Researcher: The target is the fungal small nuclear ribonucleoprotein Sm D2, from Taphrinomycotina, a core protein of the spliceosome. The site lies mostly on its strands, and the binder is a 92-residue minibinder.

Target sequence: MADLVNKPKGELTEAELARLEEYEFSSGPLSVLQQAVKNHDQVLINCRNNKKLLARVKAFDRHSNMVLENVKEMWTERRKTSSGKKGKPINRDRFISKMFLRGDGVVLVVRIPS

Starting binder: SRYEYVLIVRIPDDEGMVRRLADIYDVAERVLRERGEDEEFRQFPLLAIEEEDGEIYIEAIIESRSREVLEELARILREELGLEDIRIRRRN

Computed backbone of the complex, before any changes:
């Protein structure tokens, strides 16, 4: 399996691609997503835009594209003071009932067991 | 500031939904970037719509400050992805 993970996908046979996909679903962030969907758990997702999403995963694919529900989007802002220095961080959040998340925006996925 | 116009694509809520959404938003991001609209990570809100027959549809929403940009996007979505259930309207 390690040999398949390190090869460019264009050099893999169809059977090797199927084995790689099964490995990815069993051992990495895809296994986290699969378990979260199966167990109806929430996930915490770190995104490339420095936002975090706490959400339920309705559906996903092997590229980590996701349809998310009951999303709490969380981020931190820093206001400038009157002197122009960065102020203390302020935690912000908002609710999104349903959204699509592109897989290329995902840094890390953590399952939150109920 | 808020975007004034929305494009809405309706698709079935089925096994192919994630792939279709990925394709829609790949095209949308390309068109919006080429037209100089914000290049930051966009939010892609969805709505679930239940019809009289009990079928569930997903409305993929794409926002812009320009109706003309969304009209171009709709044309491209029809041509490249074969999508037909597309409408554009002004936000409240």
């Amino acid at each position: 399996m390690a040999d398949l993970v390190n090869k460019p996908k264009g050099e893999l046979t169809e059977a090797e691609l199927a084995r790689l996909e099964e490995y990815e679903f069993s051992s990495g962030p895809l296994s986290v997503l699969q378990q979260a969907v199966k167990n109806h758990d929430q996930v915490l997702i770190n995104c490339r835009n420095n936002k975090k999403l706490l959400a339920r995963v309705k559906a996903f694919d092997r590229h980590s594209n996701m349809v998310l529900e009951n999303v709490k989007e969380m981020w931190t802002e820093r206001r400038k003071t009157s002197s122009g220095k960065k102020g203390k961080p302020i935690n912000r959040d908002r609710f999104i009932s349903k959204m699509f998340l592109r897989g290329d925006g995902v840094v890390l996925v953590v399952r939150i067991p109920s | 500031s808020r975007y004034e116009y929305v494009l809405i694509v309706r698709i079935p809520d089925d096994e192919g939904m994630v792939r279709r959404l990925a394709d829609i938003y790949d095209v949308a991001e390309r068109v919006l970037r080429e037209r100089g609209e914000d290049e930051e990570f966009r939010q892609f809100p969805l709505l679930a719509i239940e019809e009289e027959d009990g079928e569930i549809y997903i409305e993929a929403i794409i926002e812009s400050r320009s109706r003309e940009v969304l009209e171009e996007l709709a044309r491209i979505l029809r041509e490249e992805l074969g999508l037909e259930d597309i409408r554009i309207r002004r936000r409240n």

How do they meet?

Modeller: The binder's first helix lies across the target from K58 to R102, while its second strand and the preceding loop make backbone hydrogen bonds to target K98 and F100. Every structure and binding verdict here comes from computation, with no measurement behind it. Each design is compared with the reference, the best so far.

Researcher: Take V18L+L21V+F41D+L46Y. Binder V18 rests on target A59, F60, D61 and N65, L21 on F100, F41 on R48 and N49, and L46 on V67, K98, M99 and F100. Is predicted binding worse than the starting design's?

Modeller: Yes, far worse. No reliable pose emerges, and the blame cannot be assigned among these mutations.

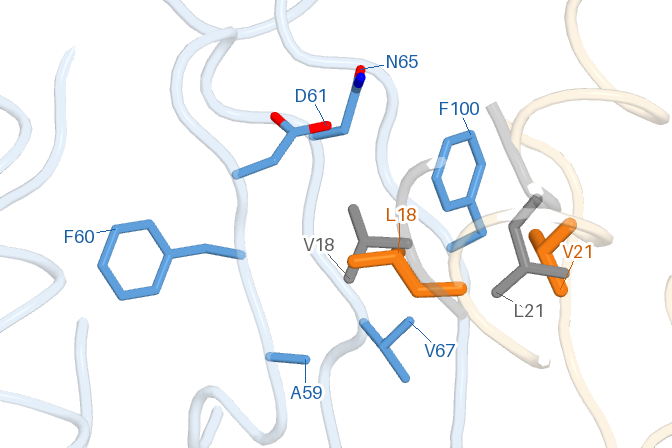
V18L and L21V near target A59, F60, D61, N65, V67 and F100, with old side chains gray, new ones orange and target residues blue. The close-ups each come from a single predicted structure, whose polar contacts are dashed; a bond that most other predictions lack is treated as absent in the text.

Researcher: In the binder's loop, F44 lies against target F100 and R102, with a backbone hydrogen bond to F100. Would you tag F44M better, worse or a tie?

Modeller: Better in the prediction, so it becomes the reference. M44 keeps both interactions with F100 but leaves R102. Binder A22 now reaches F100 and Y25 reaches R102, though A48 loosens from K98. Flexible methionine may let the helix settle closer.

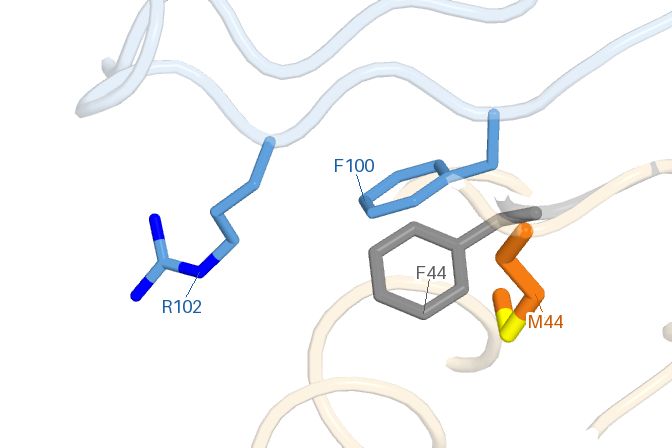
F44M beside target F100 and R102.

Researcher: Binder L46 contacts target V67, K98, M99 and F100, and its backbone bonds to K98. Is L46A predicted to be enhancing, neutral or detrimental?

Modeller: Strongly detrimental. Alanine only grazes K98, M99 and F100. Binder A22 and M44 lose their packing on F100, and Y25 on R102, suggesting that leucine anchors the surrounding interface.

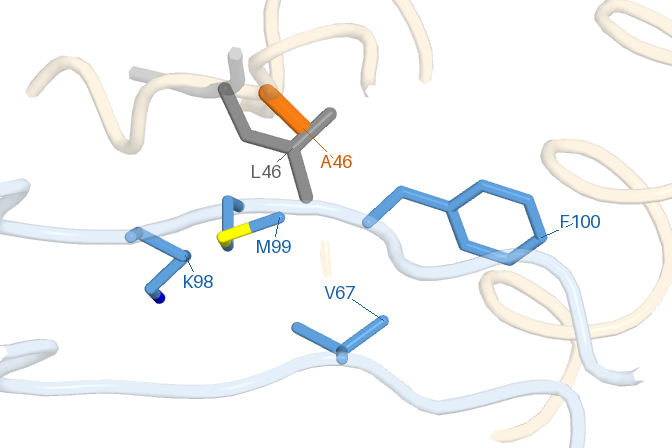
L46A with target V67, K98, M99 and F100.

Researcher: Is R19Q+L21W+Y25L+F41W harmful or helpful? Binder R19 skims target D61 and H63, L21 and Y25 meet F100, Y25 also R102, and F41 now touches C47, N49, L101 and G105.

Modeller: Very harmful, apparently: the model finds no convincing pose. The tryptophans could crowd the interface, but neither is tested alone.

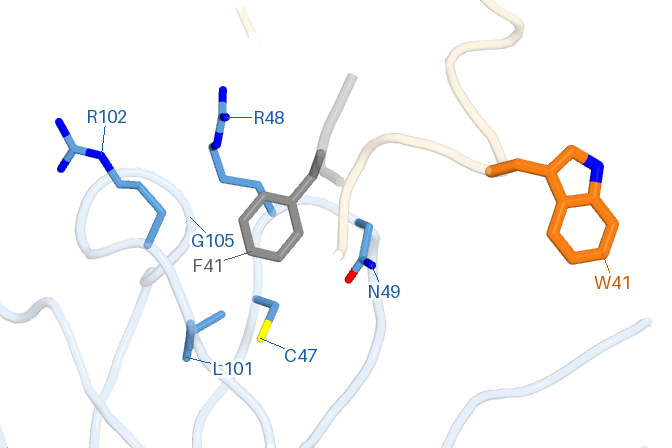
F41W near target C47, R48, N49, L101, R102 and G105, with the variant laid onto the earlier pose.

Researcher: Consider R19S+L21I+Q43R+I58Y. Binder R19 brushes target D61 and H63, L21 touches F100, Q43 hydrogen-bonds to E73 and R94, and I58 touches K98. Is this design predicted to bind worse?

Modeller: Yes, much worse. I21 and Y58 keep their partners and S19 grazes D61, but R43 finds no stable contact, despite a new salt bridge from binder E29 to target R102. Arginine may sit poorly near positive R94, though the other mutations could contribute.

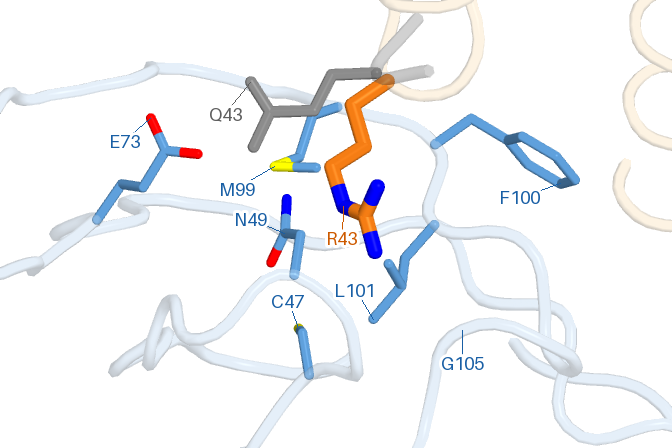
Q43R near target C47, N49, E73, M99, F100, L101 and G105.

Researcher: Binder D13, in a loop, forms a salt bridge with target K58. Which tag does D13T get: better, worse or tie?

Modeller: Worse, by a wide computed margin. Threonine makes no lasting target contact, so the lost charge pair is the likely cause.

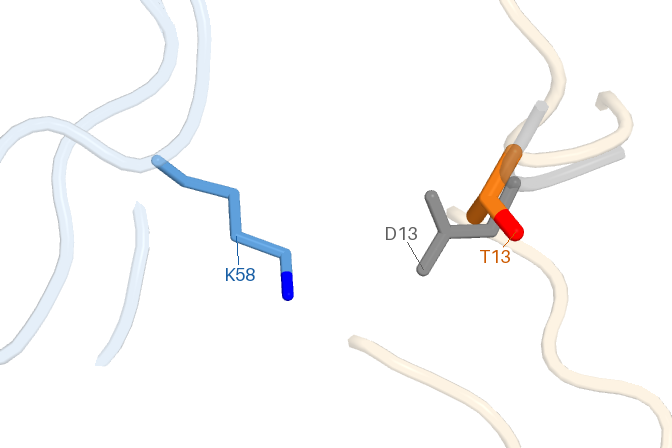
D13T beside target K58.

Researcher: M17A+V18L+R19E+A22E alters the binder's helix. M17 lies on target K58 and V67, V18 on A59, D61 and N65, and A22 on F100, with R19 skimming D61 and H63. How do you classify its effect on affinity?

Modeller: As severely detrimental in the model, with no dependable pose. Glutamates near acidic D61 and nonpolar F100 are plausible liabilities, though neither is isolated.

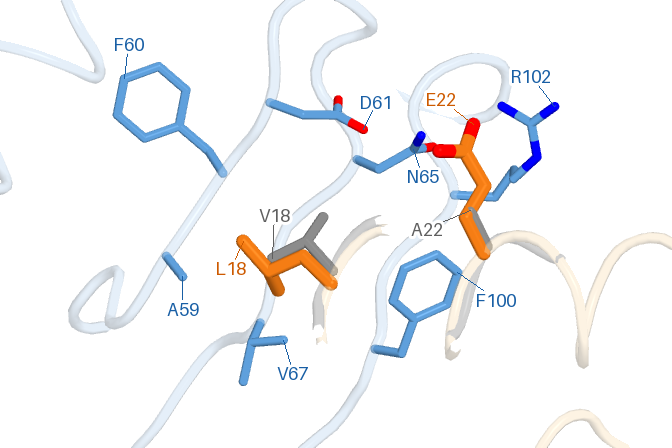
V18L and A22E near target A59, F60, D61, N65, V67, F100 and R102, with the variant laid onto the earlier pose.

Researcher: Does M17I+A22I+Y25F+F41A harm or help? Binder M17 meets target K58 and V67, A22 and Y25 share F100, Y25 adds R102, and F41 covers C47, N49, L101 and G105.

Modeller: It is predicted to harm greatly, leaving the binder's placement uncertain. The new residues are all nonpolar, so shape may matter as much as hydrophobicity.

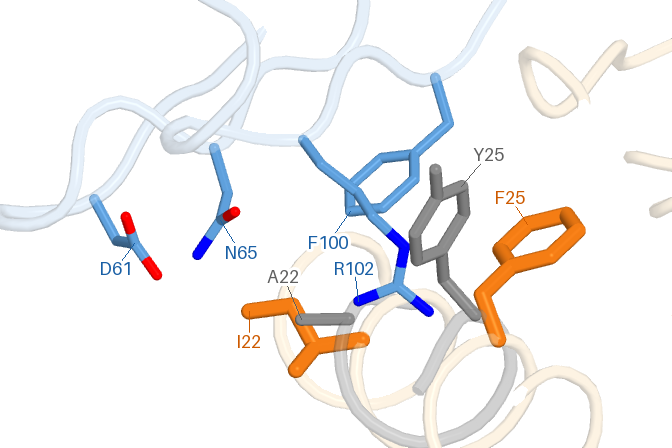
A22I and Y25F near target D61, N65, F100 and R102.

Researcher: L46K replaces the binder leucine nestled against target V67, K98, M99 and F100. Is predicted binding worse?

Modeller: Yes, drastically, and no trustworthy pose remains. Lysine would presumably bury a positive charge in a greasy patch beside positive K98.

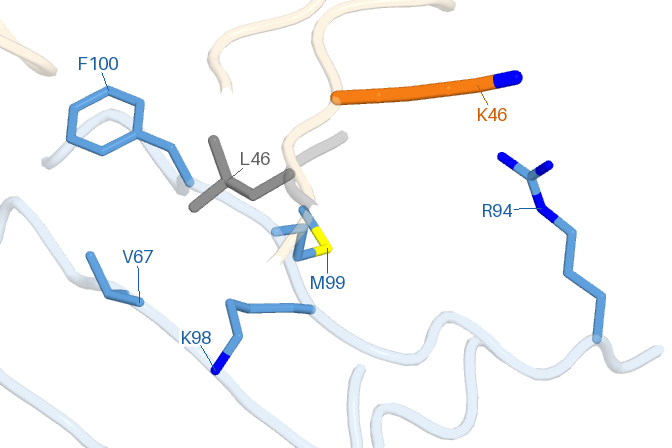
L46K near target V67, R94, K98, M99 and F100, with the variant laid onto the earlier pose.

Researcher: Tag L21A+Q43A+M44F+L46Y for me. Binder L21, M44 and L46 all touch target F100, L46 also meets V67, K98 and M99, and Q43 bonds to E73 and R94.

Modeller: Far worse in the prediction, without a credible pose. It undoes the favorable F44M, and tyrosine may be too bulky at 46, but the effects cannot be separated.

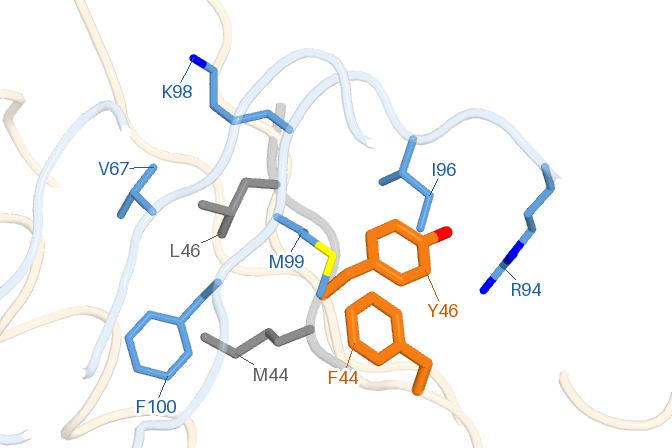
L46Y and M44F near target V67, R94, I96, K98, M99 and F100, with the variant laid onto the earlier pose.

Researcher: Binder V18 sits against target A59, D61 and N65. Is V18P enhancing, neutral or detrimental?

Modeller: Its computed effect is highly detrimental, and the binder has no clear placement. Proline lacks a backbone amide hydrogen and is rigid, so it may distort the helix where it meets the target.

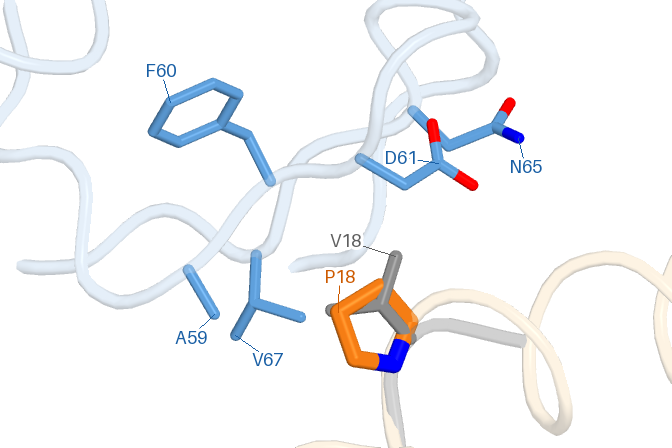
V18P near target A59, F60, D61, N65 and V67.

Researcher: Is D13W harmful or helpful, given binder D13's salt bridge to target K58?

Modeller: Very harmful, the model suggests. Tryptophan leans on K58, but binder A22 loses target F100 and binder I58 loses K98. As with threonine, the missing negative charge probably matters, and bulk does not replace it.

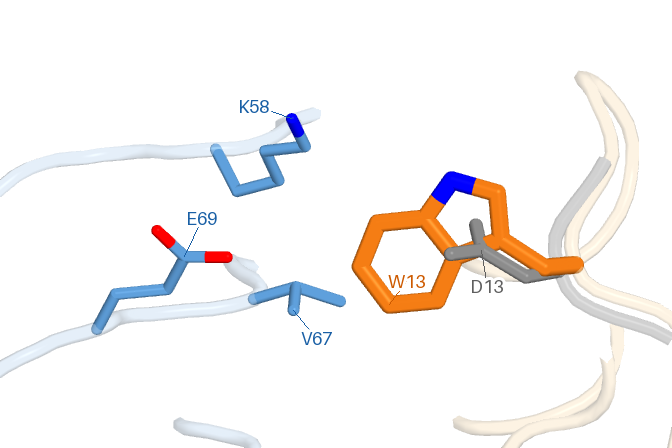
D13W near target K58, V67 and E69.

Researcher: P45, in the binder's second strand, only brushes target K98 and M99. Is P45E expected to bind worse than the reference?

Modeller: No, it is predicted to bind better, and becomes the reference. E45 forms a salt bridge with target R94 and rests against I96. Those contacts probably help, and removing proline may also suit the strand.

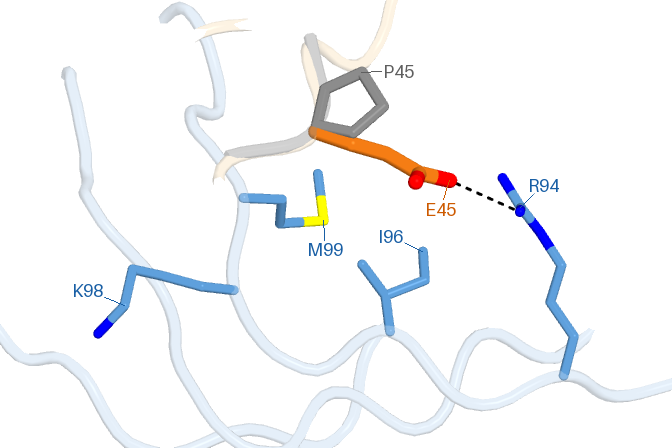
P45E with target R94, I96, K98 and M99.

Researcher: Binder I49, along the same strand, has no persistent target contact. Is I49V better, worse or a tie?

Modeller: Worse, as modelled, so the reference stays. Valine makes no steady contact either, and the interface offers no explanation.

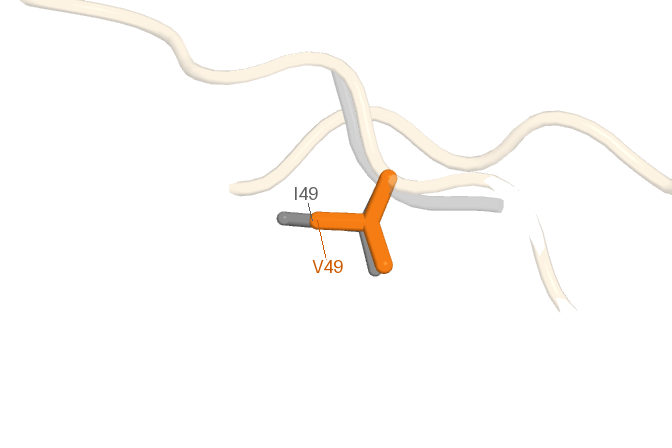
I49V, with no target residue close enough to draw.

Researcher: In this reference, binder F41 touches target N49 and G105. How would you classify F41D alone?

Modeller: About neutral for predicted affinity, so it is not adopted. D41 keeps N49, leaves G105 and forms a salt bridge with target K51. The charge pair may offset the lost aromatic packing.

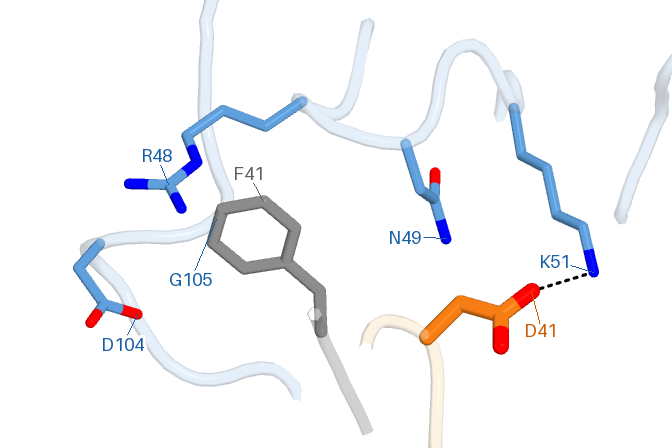
F41D near target R48, N49, K51, D104 and G105.

Researcher: Does M17R+A22V+M44F+L46K help or harm? Binder M17 contacts target K58 and V67, A22 and M44 contact F100, and L46 spans V67, K98, M99 and F100.

Modeller: It harms predicted binding badly, and the pose shifts. R17 lies near like-charged K58, V22 touches N65 and F100, and F44 and K46 lose steady contact. Binder E45 trades its R94 bridge for a backbone bond to F100. L46K is very damaging alone, making it a likely contributor.

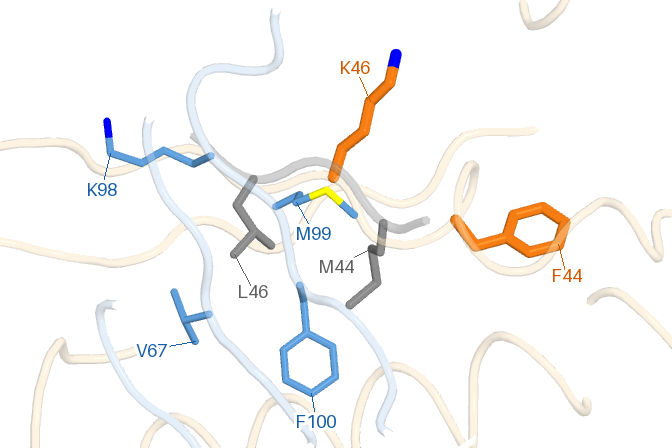
L46K and M44F near target V67, K98, M99 and F100.

Researcher: Binder Q43 now rests on target M99. Is Q43D worse than the reference?

Modeller: No, predicted binding is roughly equivalent, and the reference stands. D43 keeps M99 and bridges to target R94, but sits near negative E73, while binder F41 loses G105. The gain and costs may cancel.

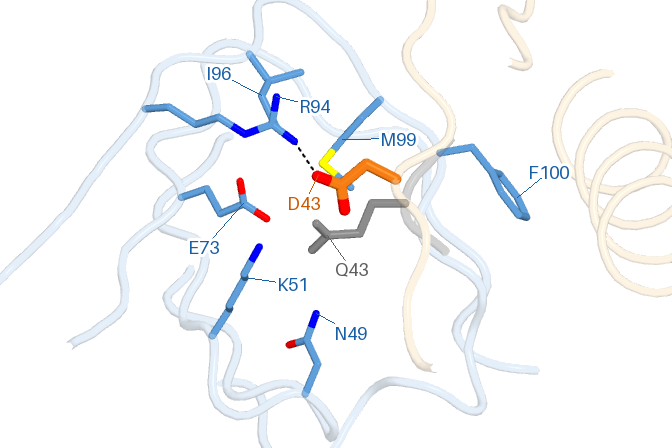
Q43D near target N49, K51, E73, R94, I96, M99 and F100.

Researcher: What tag fits L21S+D26E+F41A+L46F? Binder L21 touches target F100, D26 pairs with R102, F41 meets N49 and G105, and L46 lies on V67, K98, M99 and F100.

Modeller: Much worse, by prediction, with a displaced pose. S21 still touches F100, E26 hardly reaches R102, and A41 loses contact. F46 keeps only F100, taking over M44's backbone bond. The strand pairing seems to slip, though no single mutation can be blamed.

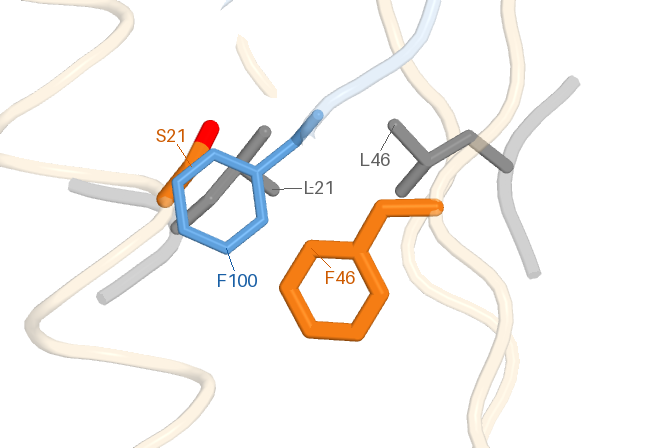
L46F and L21S beside target F100, with the old binder laid onto the new pose.

Researcher: Classify F41D+Q43M+A48D+I49V. Binder F41 touches target N49 and G105, Q43 touches M99, A48 grazes K98, and I49 has no steady partner.

Modeller: Enhancing, in the prediction, and it becomes the reference. D41 bridges to target K51, M43 packs against R94, I96 and M99, and D48 bridges to K98 despite nearby negative E69. Binder E45 loses R94 and I96, and V49 still has no steady partner. On their own, F41D is neutral and I49V worse, so Q43M or A48D may drive the gain, but neither is isolated.

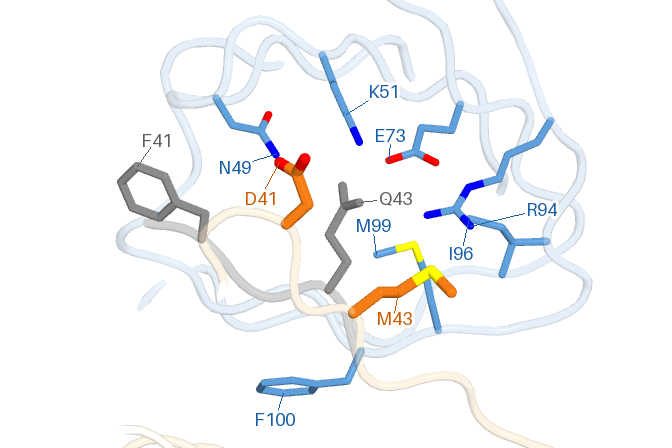
Q43M and F41D near target N49, K51, E73, R94, I96, M99 and F100.

Researcher: Which design is best overall?

Modeller: That one, carrying F41D+Q43M+F44M+P45E+A48D+I49V. Its modelled interface is confident, and it is predicted to bind far better than the start.

Final binder: SRYEYVLIVRIPDDEGMVRRLADIYDVAERVLRERGEDEEDRMMELLDVEEEDGEIYIEAIIESRSREVLEELARILREELGLEDIRIRRRN

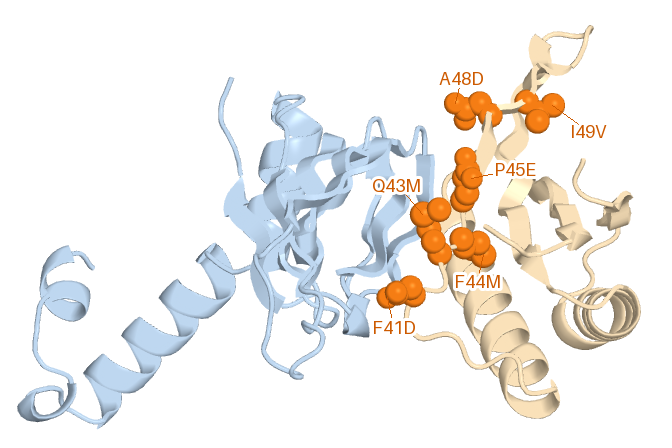
The final complex, with the target pale blue, the binder pale orange and side chains that differ from the start as orange spheres.

Researcher: So what does this target want from a binder?

Modeller: The predictions favor a nonpolar center around target V67, M99 and F100, held by backbone bonds to K98 and F100. That means leucine at binder 46 and methionine over phenylalanine at 44. The best design also keeps helix residues M17, V18, L21, A22 and Y25, although most are varied only in combination.

Around that center, they favor acidic residues facing the target's positive ones. The clearest case is binder D13 with K58, while D26 with R102, D41 with K51 and D48 with K98 are less firmly supported. Glutamate beats proline at 45, although its salt bridge does not persist, and methionine fits at 43, beside target I96 and M99.

They disfavor alanine or lysine at 46, proline at 18 and removing the charge at 13. Aromatics at 46 and arginine at 17 or 43 are also suspect, though seen only alongside other mutations.